Target sequence: MPDITIHIQFYGAFRKFGASQSITLASGSNVTQVKQALSETLGALVHDSVLANDNAVLPNSYVFEEDAILCILPPVCGG

Starting nanobody (VHH) sequence: QVQLVESGGGLVQPGRSLRLSCAASGYTLGNYMTAWYRQAPGKQRELVASIFFGGFIDYADSVKGRFTISRDNGKNTVYLQMNSLKPEDTAVYYCNVRLGRYWGQGTQVTVSS

Modelled complex:
Amino acid sequence: MPDITIHIQFYGAFRKFGASQSITLASGSNVTQVKQALSETLGALVHDSVLANDNAVLPNSYVFEEDAILCILPPVCGG
Amino acid sequence: QVQLVESGGGLVQPGRSLRLSCAASGYTLGNYMTAWYRQAPGKQRELVASIFFGGFIDYADSVKGRFTISRDNGKNTVYLQMNSLKPEDTAVYYCNVRLGRYWGQGTQVTVSS
């Protein structure tokens, strides 16, 4: 399986860790696997976070088949 | 082809207000994340405000309470209302879509007495 690069931009409380991070995963990886990789750097805040592209929140089952640019948002109460 | 055009910058005295606009063509802003960044001479470009498709809005701490981001889908335009301007807000302001993929040319804001 070819590797893909997921670039994650940090927003909200995540900005204390920097501006962004790139991770490399196998094609066919899902949001859960992306979050697991991010948790090694961003810690427990990732557990309640959401990953989104430029127009949708991505569910944990969402599968990446090619390179992507995402943002990570902290949990928001009252939306 | 995506084009973003910023406008509304200028020279103003401290304490005054400006409203920046980012008008888009070739791209519909309404359901997408849009951000305002700024870059002062000798500094890295920094996030100022962002508005997400679900209504989540994020501000840099240095502008929170003074700046307001908004969107008018009918005009395909995102705005940055900048109140209580300080000399530290002096920078070129850029709008950005697609999480860094498309940028405008920028509009200069200068706050000086």

The target is the molybdopterin synthase sulfur carrier subunit from an Alphaproteobacteria bacterium. The site on it comprises strand residues Q9, Y11, A52, I69, C71 and L73, helix residue R15, and loop residues G12, N53, D54, N55, A56, V57 and P74. Numbering runs sequentially along each chain and follows no antibody scheme.

Every structure and outcome here is computed, not measured. Each step changes the parent sequence, meaning the best design so far, and is judged against it. The starting nanobody cannot be placed reliably on the target, so its contacts are unknown.

## Step 1: M33L

How would you describe the impact on binding of M33L, which swaps a flexible methionine in the binder's CDR1 for a branched leucine?

Prediction: Negligible, most likely. The variant has no reliable pose either. The two side chains are similarly sized and hydrophobic, which may explain the tie. The parent sequence stays.

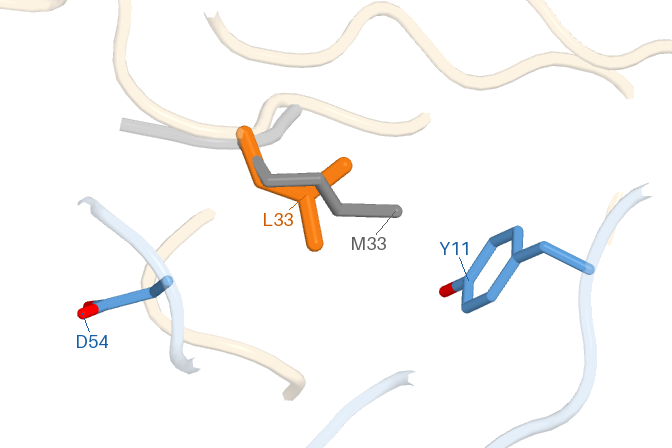
M33L is shown with target Y11 and D54, with the old side chain in gray, the new one in orange and target residues in blue. The close-ups each come from a single predicted structure, whose polar contacts are dashed; the text goes by what most predictions agree on, which may be fewer bonds.

## Step 2: F53N

F53N replaces an aromatic ring in CDR2 with a small polar amide. Does it cost us anything in binding?

Prediction: Yes, some binding is expected to be lost. Reduced hydrophobic surface is a possible cause, but there is no trustworthy pose to check this against. The change is dropped.

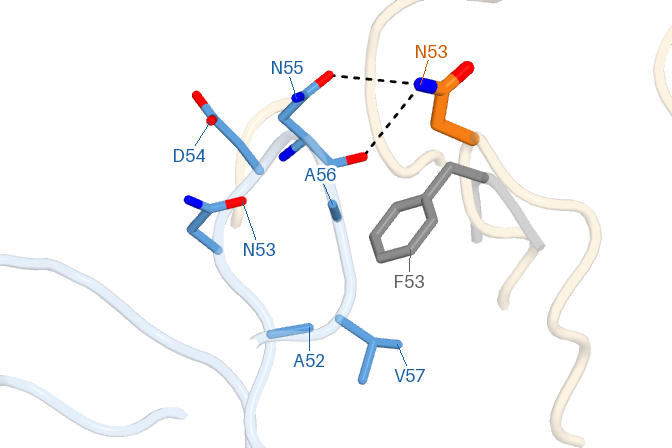
Binder change F53N is shown with the target stretch from A52 to V57.

## Step 3: F56Y

F56Y adds a hydroxyl to another CDR2 ring. Up, down, or flat: how does it affect binding?

Prediction: Flat. Placement remains uncertain, though the tie suggests that an extra polar group is tolerated while the ring is preserved. The parent sequence keeps F56.

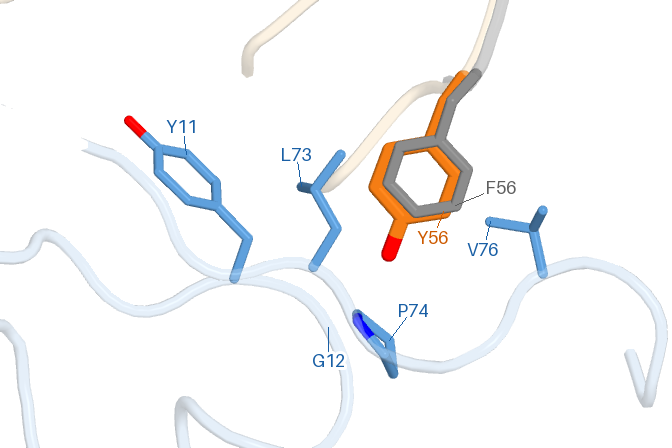
F56Y appears with target Y11, G12, L73, P74 and V76.

## Step 4: S50G and L99V

S50G removes a small CDR2 side chain, and L99V shortens one in CDR3. Would you expect the pair to help this binder engage the target?

Prediction: No, it should hinder engagement. With simultaneous changes and no dependable pose, this step cannot apportion the loss. Neither is kept.

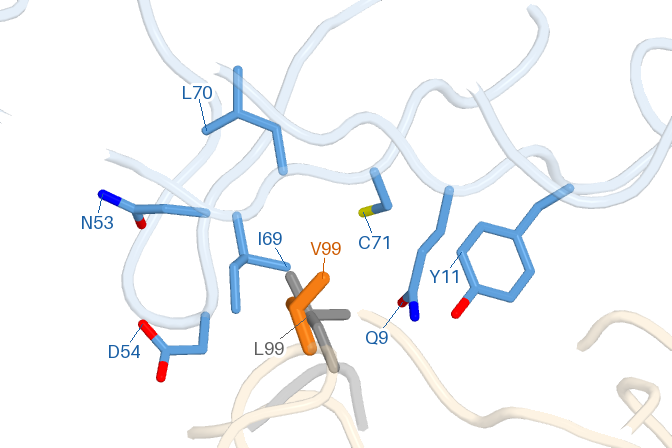
L99V is shown with target residues including Q9, D54, I69 and C71.

## Step 5: L99V

What impact on binding does L99V have by itself?

Prediction: Negative, most likely. Contacts are still unresolved, but the CDR3 change is unfavorable without S50G. Valine may offer too little hydrophobic reach, and the binder keeps L99.

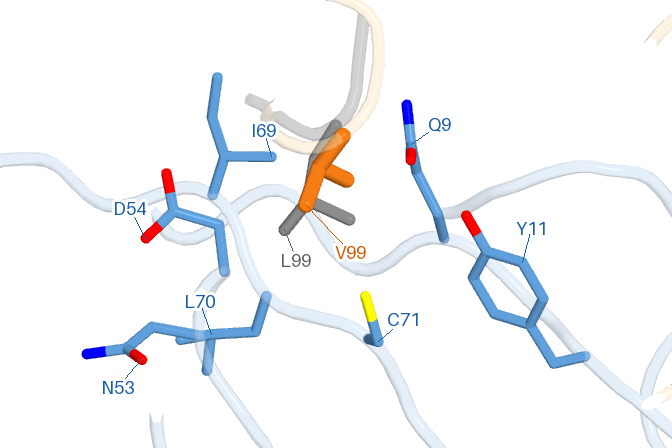
L99V appears among target residues including Y11, N53, D54 and I69.

## Step 6: Y27W

Y27W puts a larger aromatic group into CDR1. Is there a cost in binding?

Prediction: No cost; modelled binding holds. No settled pose emerges to show whether this position meets the target at all. The parent sequence is unchanged.

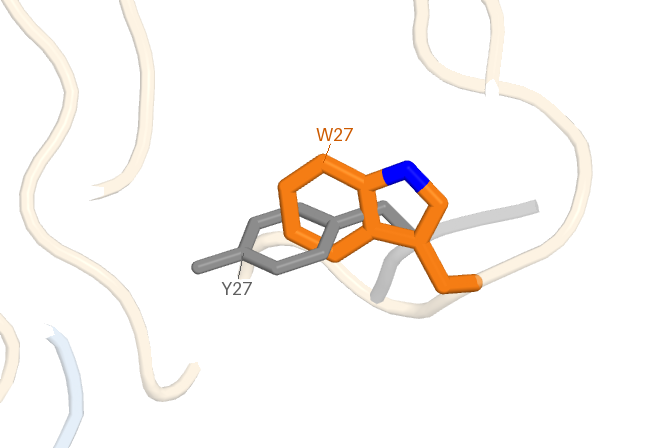
Y27W is shown with the old binder laid onto the new pose and no target residue near enough to draw.

## Step 7: F52P and D58S

In CDR2, F52P trades an aromatic residue for proline, and D58S removes a negative charge. Does binding go up, go down, or stay flat?

Prediction: Down. Proline could distort the backbone, or the lost ring or charge could matter. The variant has no reliable placement to help distinguish these possibilities, and both changes are discarded.

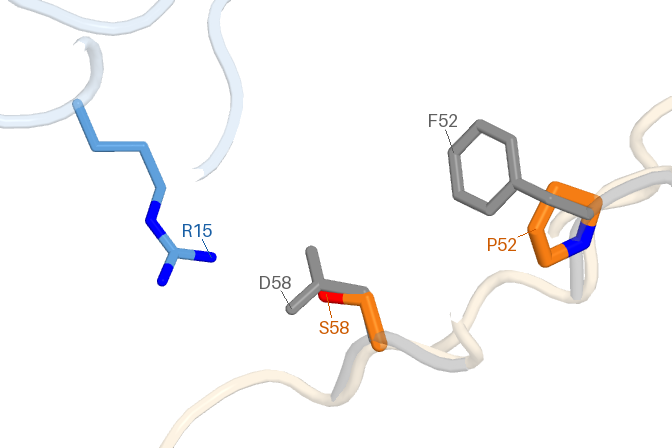
D58S and F52P are shown with target R15, the old binder laid onto the new pose.

## Step 8: F56N

Would you expect F56N, which exchanges a CDR2 ring for a short amide, to help engagement?

Prediction: No, it should get in the way. The pose is again uncertain. Since tyrosine is tolerated here and asparagine is not, the position plausibly needs a large or aromatic side chain. F56 stays.

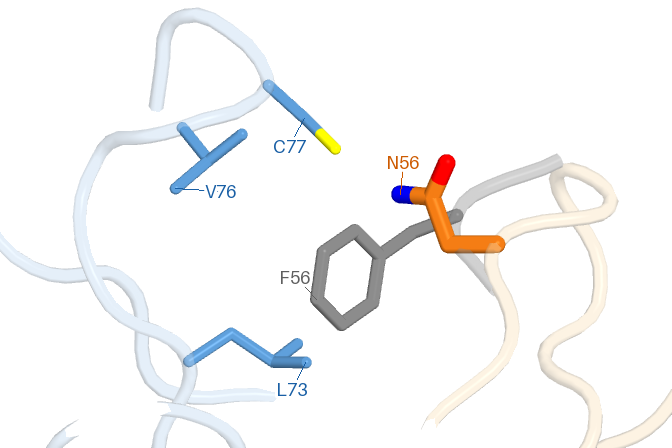
F56N is drawn with target L73, V76 and C77.

## Step 9: G100Y

G100Y replaces a CDR3 glycine with a bulky tyrosine. How would you describe its impact on binding?

Prediction: Negative, most likely. The loop may need glycine's flexibility or lack room for a ring, although no credible pose supports either idea. The change is dropped.

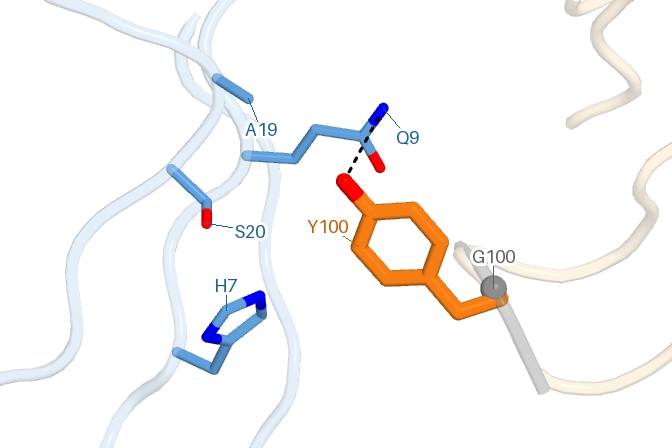
G100Y appears with target H7, Q9, A19 and S20.

## Step 10: F52I

F52I keeps this CDR2 position hydrophobic but removes its ring. Does that cost us any binding?

Prediction: Yes, computed binding falls. Contacts cannot be assigned, but the result hints that shape matters here as well as hydrophobicity. The binder keeps F52.

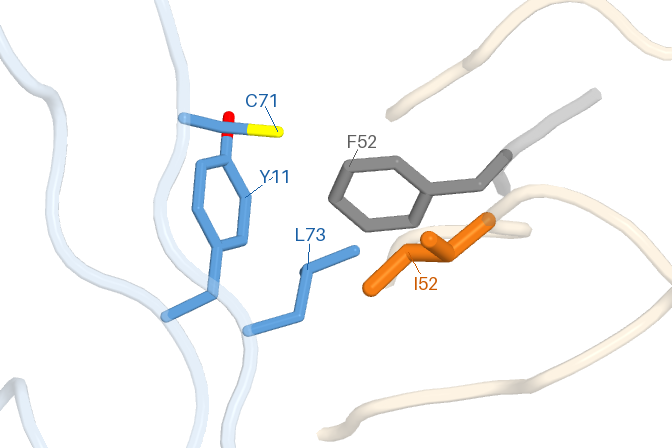
F52I is shown with target Y11, C71 and L73.

## Step 11: G54F

G54F places a phenyl ring where CDR2 has no side chain. Up, down, or flat: what happens to binding?

Prediction: Up. The binder now takes a credible pose, in which its F54 rests against target V57 and L73. Covering these hydrophobic side chains probably provides an anchor that glycine cannot. G54F joins the parent sequence, whose contacts can now be read.

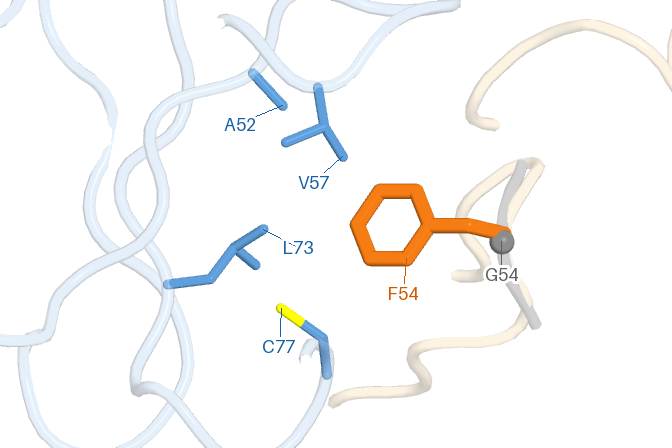
G54F is drawn with target A52, V57, L73 and C77.

## Step 12: F52W

Binder F52 in CDR2 lies against target Y11, C71 and L73. Would you expect the larger ring system of F52W to help engagement?

Prediction: No, it should hinder it. W52 touches the same residues, so the contacts alone do not explain the decline. With isoleucine also unfavorable, this patch may suit the particular size and shape of phenylalanine, which is retained.

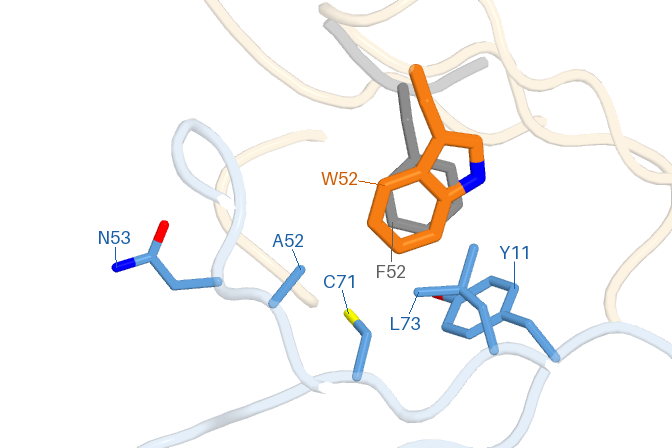
F52W appears with target Y11, A52, N53, C71 and L73.

## Step 13: S50D

Binder S50 in CDR2 only grazes target Y11. What impact does S50D have on binding?

Prediction: Negative, most likely. D50 presses against Y11, while binder L47 loses its contact with that ring. Putting a carboxylate against an aromatic surface at the expense of a leucine contact is probably a poor trade. S50 stays.

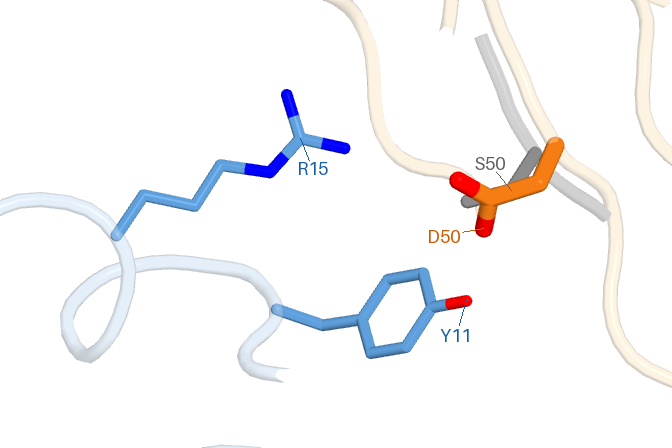
S50D is shown with target Y11 and R15.

## Step 14: M33L

In the current parent sequence, CDR1 residue M33 touches target Y11 and D54, and its backbone hydrogen-bonds to the backbone of D54. Does M33L cost us anything in this setting?

Prediction: No, it is expected to gain binding. L33 keeps the hydrogen bond and packing with D54 but gives up Y11, and binder L99 loses contact with target C71. These losses do not account for the gain.

M33L is carried forward. It makes no clear difference in step 1, so its value seems to depend on having F54 in the binder.

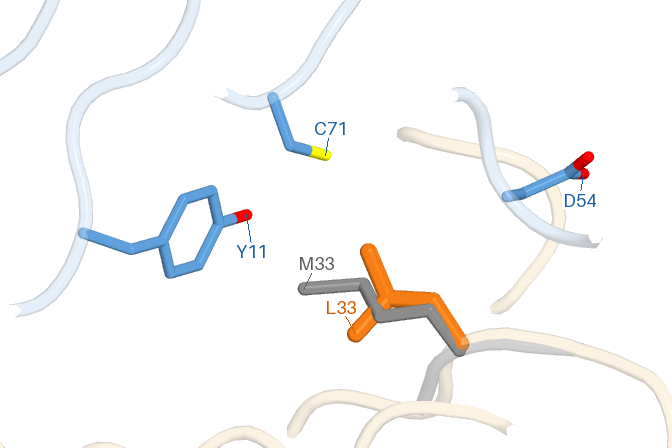
M33L is drawn with target Y11, D54 and C71.

## Step 15: D58Q

Binder D58 in CDR2 sits against target Y11, hydrogen-bonds to the backbone of G12 and forms a salt bridge with R15. Is binding up, down, or flat with D58Q?

Prediction: Down, by a large margin. The binder can no longer be placed with confidence. Glutamine is neutral, so it cannot form the salt bridge, and its extra length may upset the hydrogen bond too. The parent sequence keeps D58.

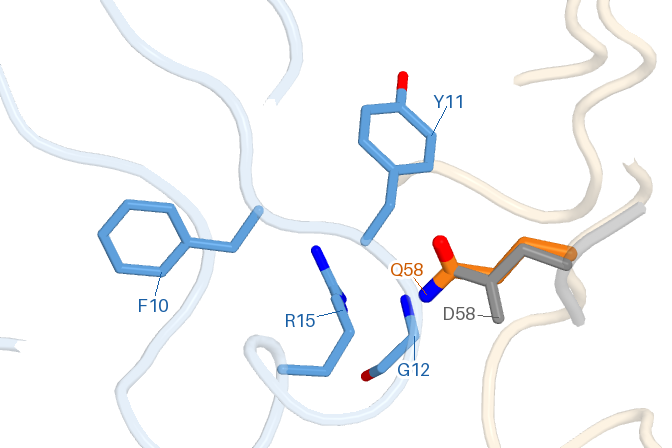
D58Q appears with target F10, Y11, G12 and R15.

## Step 16: F53N and L99F

Binder F53 in CDR2 lies along target D54, N55, A56 and V57, while L99 in CDR3 touches target D54 and I69. Would you expect F53N and L99F together to help engagement?

Prediction: Yes, they should help. The binder's N53 trades the ring's packing for a hydrogen bond to the backbone of target N55, and F99 spreads across target Q9, N53, D54, I69 and C71. Elsewhere, the backbone of binder N31 gains a hydrogen bond to target N55, and binder F54 now also reaches target A52 and A56.

Broader CDR3 packing and a closer CDR2 fit may both contribute. F53N alone is unfavorable in step 2, but that is a different parent sequence, so neither change can take sole credit. Both are carried forward.

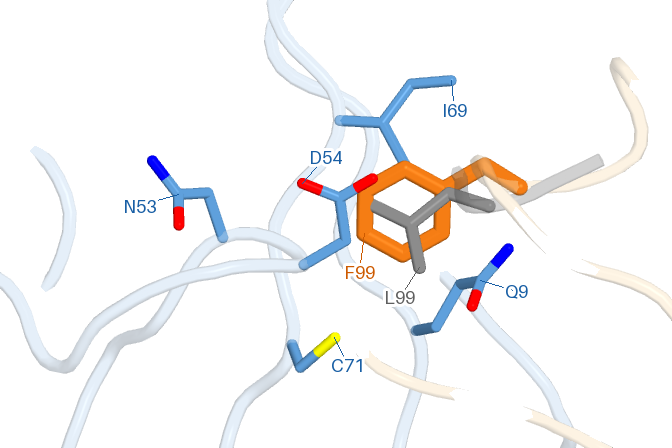
L99F is shown with target Q9, N53, D54, I69 and C71.

## Step 17: F99E

Binder F99 in CDR3 covers target Q9, N53, D54, I69 and C71. How would you describe the impact of F99E on binding?

Prediction: Strongly negative, most likely. E99 retains contact only with target D54, bringing like charges close together. Repulsion probably compounds the loss of the ring's packing. The change is dropped.

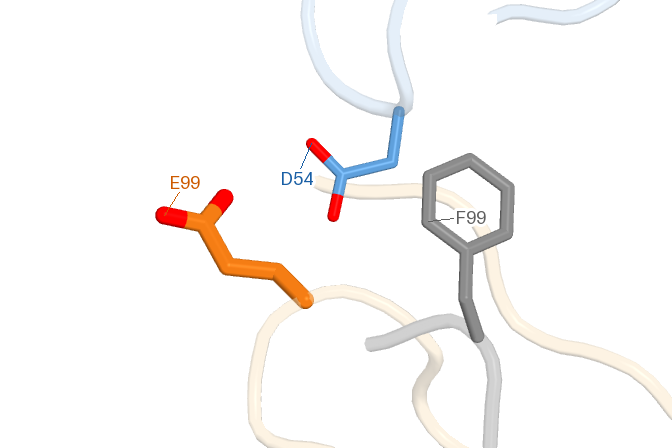
F99E is drawn with target D54, the old binder laid onto the new pose.

## Step 18: Y59L

Binder Y59 in CDR2 just brushes target R15. Does Y59L cost us any binding?

Prediction: No cost; binding is expected to hold. L59 makes no consistent target contact, and binder F56 loses touch with target Y11, suggesting that neither lost contact is essential. With no clear gain, the parent sequence keeps Y59.

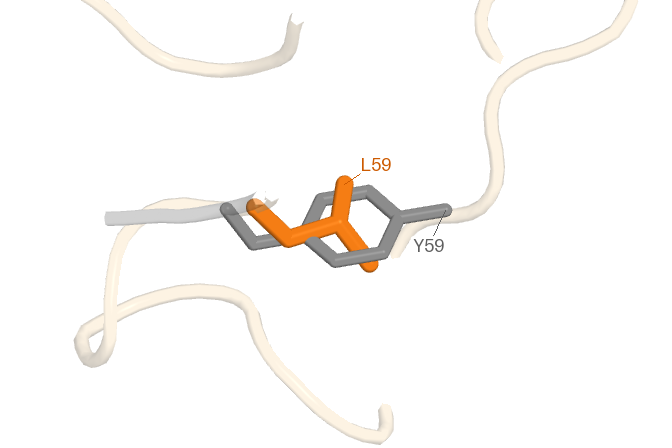
Y59L is shown with no target residue close enough to draw.

## Step 19: F56V and F99K

Binder F56 in CDR2 rests on target Y11, L73 and P74, and F99 in CDR3 on target Q9, N53, D54, I69 and C71. Up, down, or flat: how do F56V and F99K together affect binding?

Prediction: Down, sharply, and no reliable pose remains. Lysine could in principle pair with target D54, but removing both rings likely sacrifices too much packing. The two changes cannot be judged separately, and neither is kept.

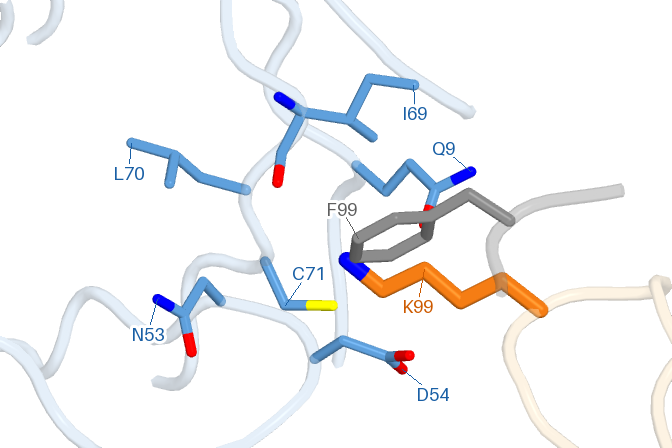
F99K appears with target Q9, N53, D54, I69, L70 and C71.

## The resulting design

The best design overall carries M33L, F53N, G54F and L99F. It is predicted to bind far better than the starting nanobody, with moderate confidence in the modelled interface.

Final sequence: QVQLVESGGGLVQPGRSLRLSCAASGYTLGNYLTAWYRQAPGKQRELVASIFNFGFIDYADSVKGRFTISRDNGKNTVYLQMNSLKPEDTAVYYCNVRFGRYWGQGTQVTVSS

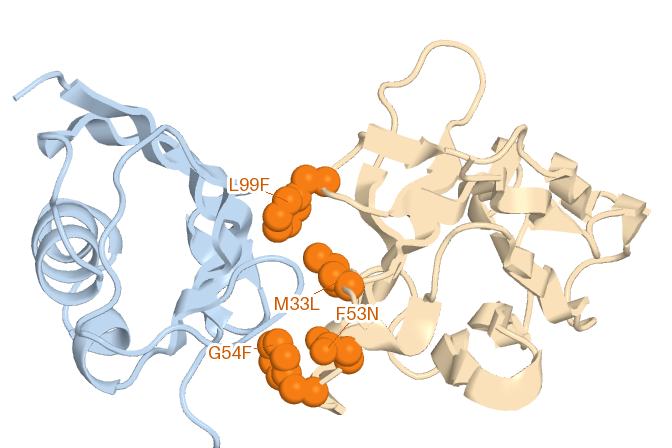
The whole final complex is shown with the target in pale blue, the binder in pale orange and side chains that differ from the start as orange spheres.

## What this target wants from a binder

The predictions favor aromatic CDR2 side chains over the target's hydrophobic surface. Binder F54 covers target A52, A56, V57 and L73, binder F52 meets Y11, C71 and L73, and binder F56 meets Y11, L73 and P74. In CDR3, they favor a broad, uncharged side chain, with F99 reaching target I69 and C71.

Polar contacts complete the modelled interface. Binder D58 pairs with target R15 and the G12 backbone, while binder R98, never varied here, forms a salt bridge with target D54. Along that same target loop, binder L33 hydrogen-bonds backbone to backbone with D54, binder N31 and N53 hydrogen-bond to N55, and binder Y32 lies against D54 and N55.

The predictions argue against an acidic side chain at binder position 50 or 99, valine at 99, glutamine at 58, isoleucine or tryptophan at 52, losing the ring at 56, and tyrosine at 100. They are indifferent to the changes tried at 27 and 59. Overall, they favor well-fitted rings on the hydrophobic patch, with opposite charges facing target R15 and D54.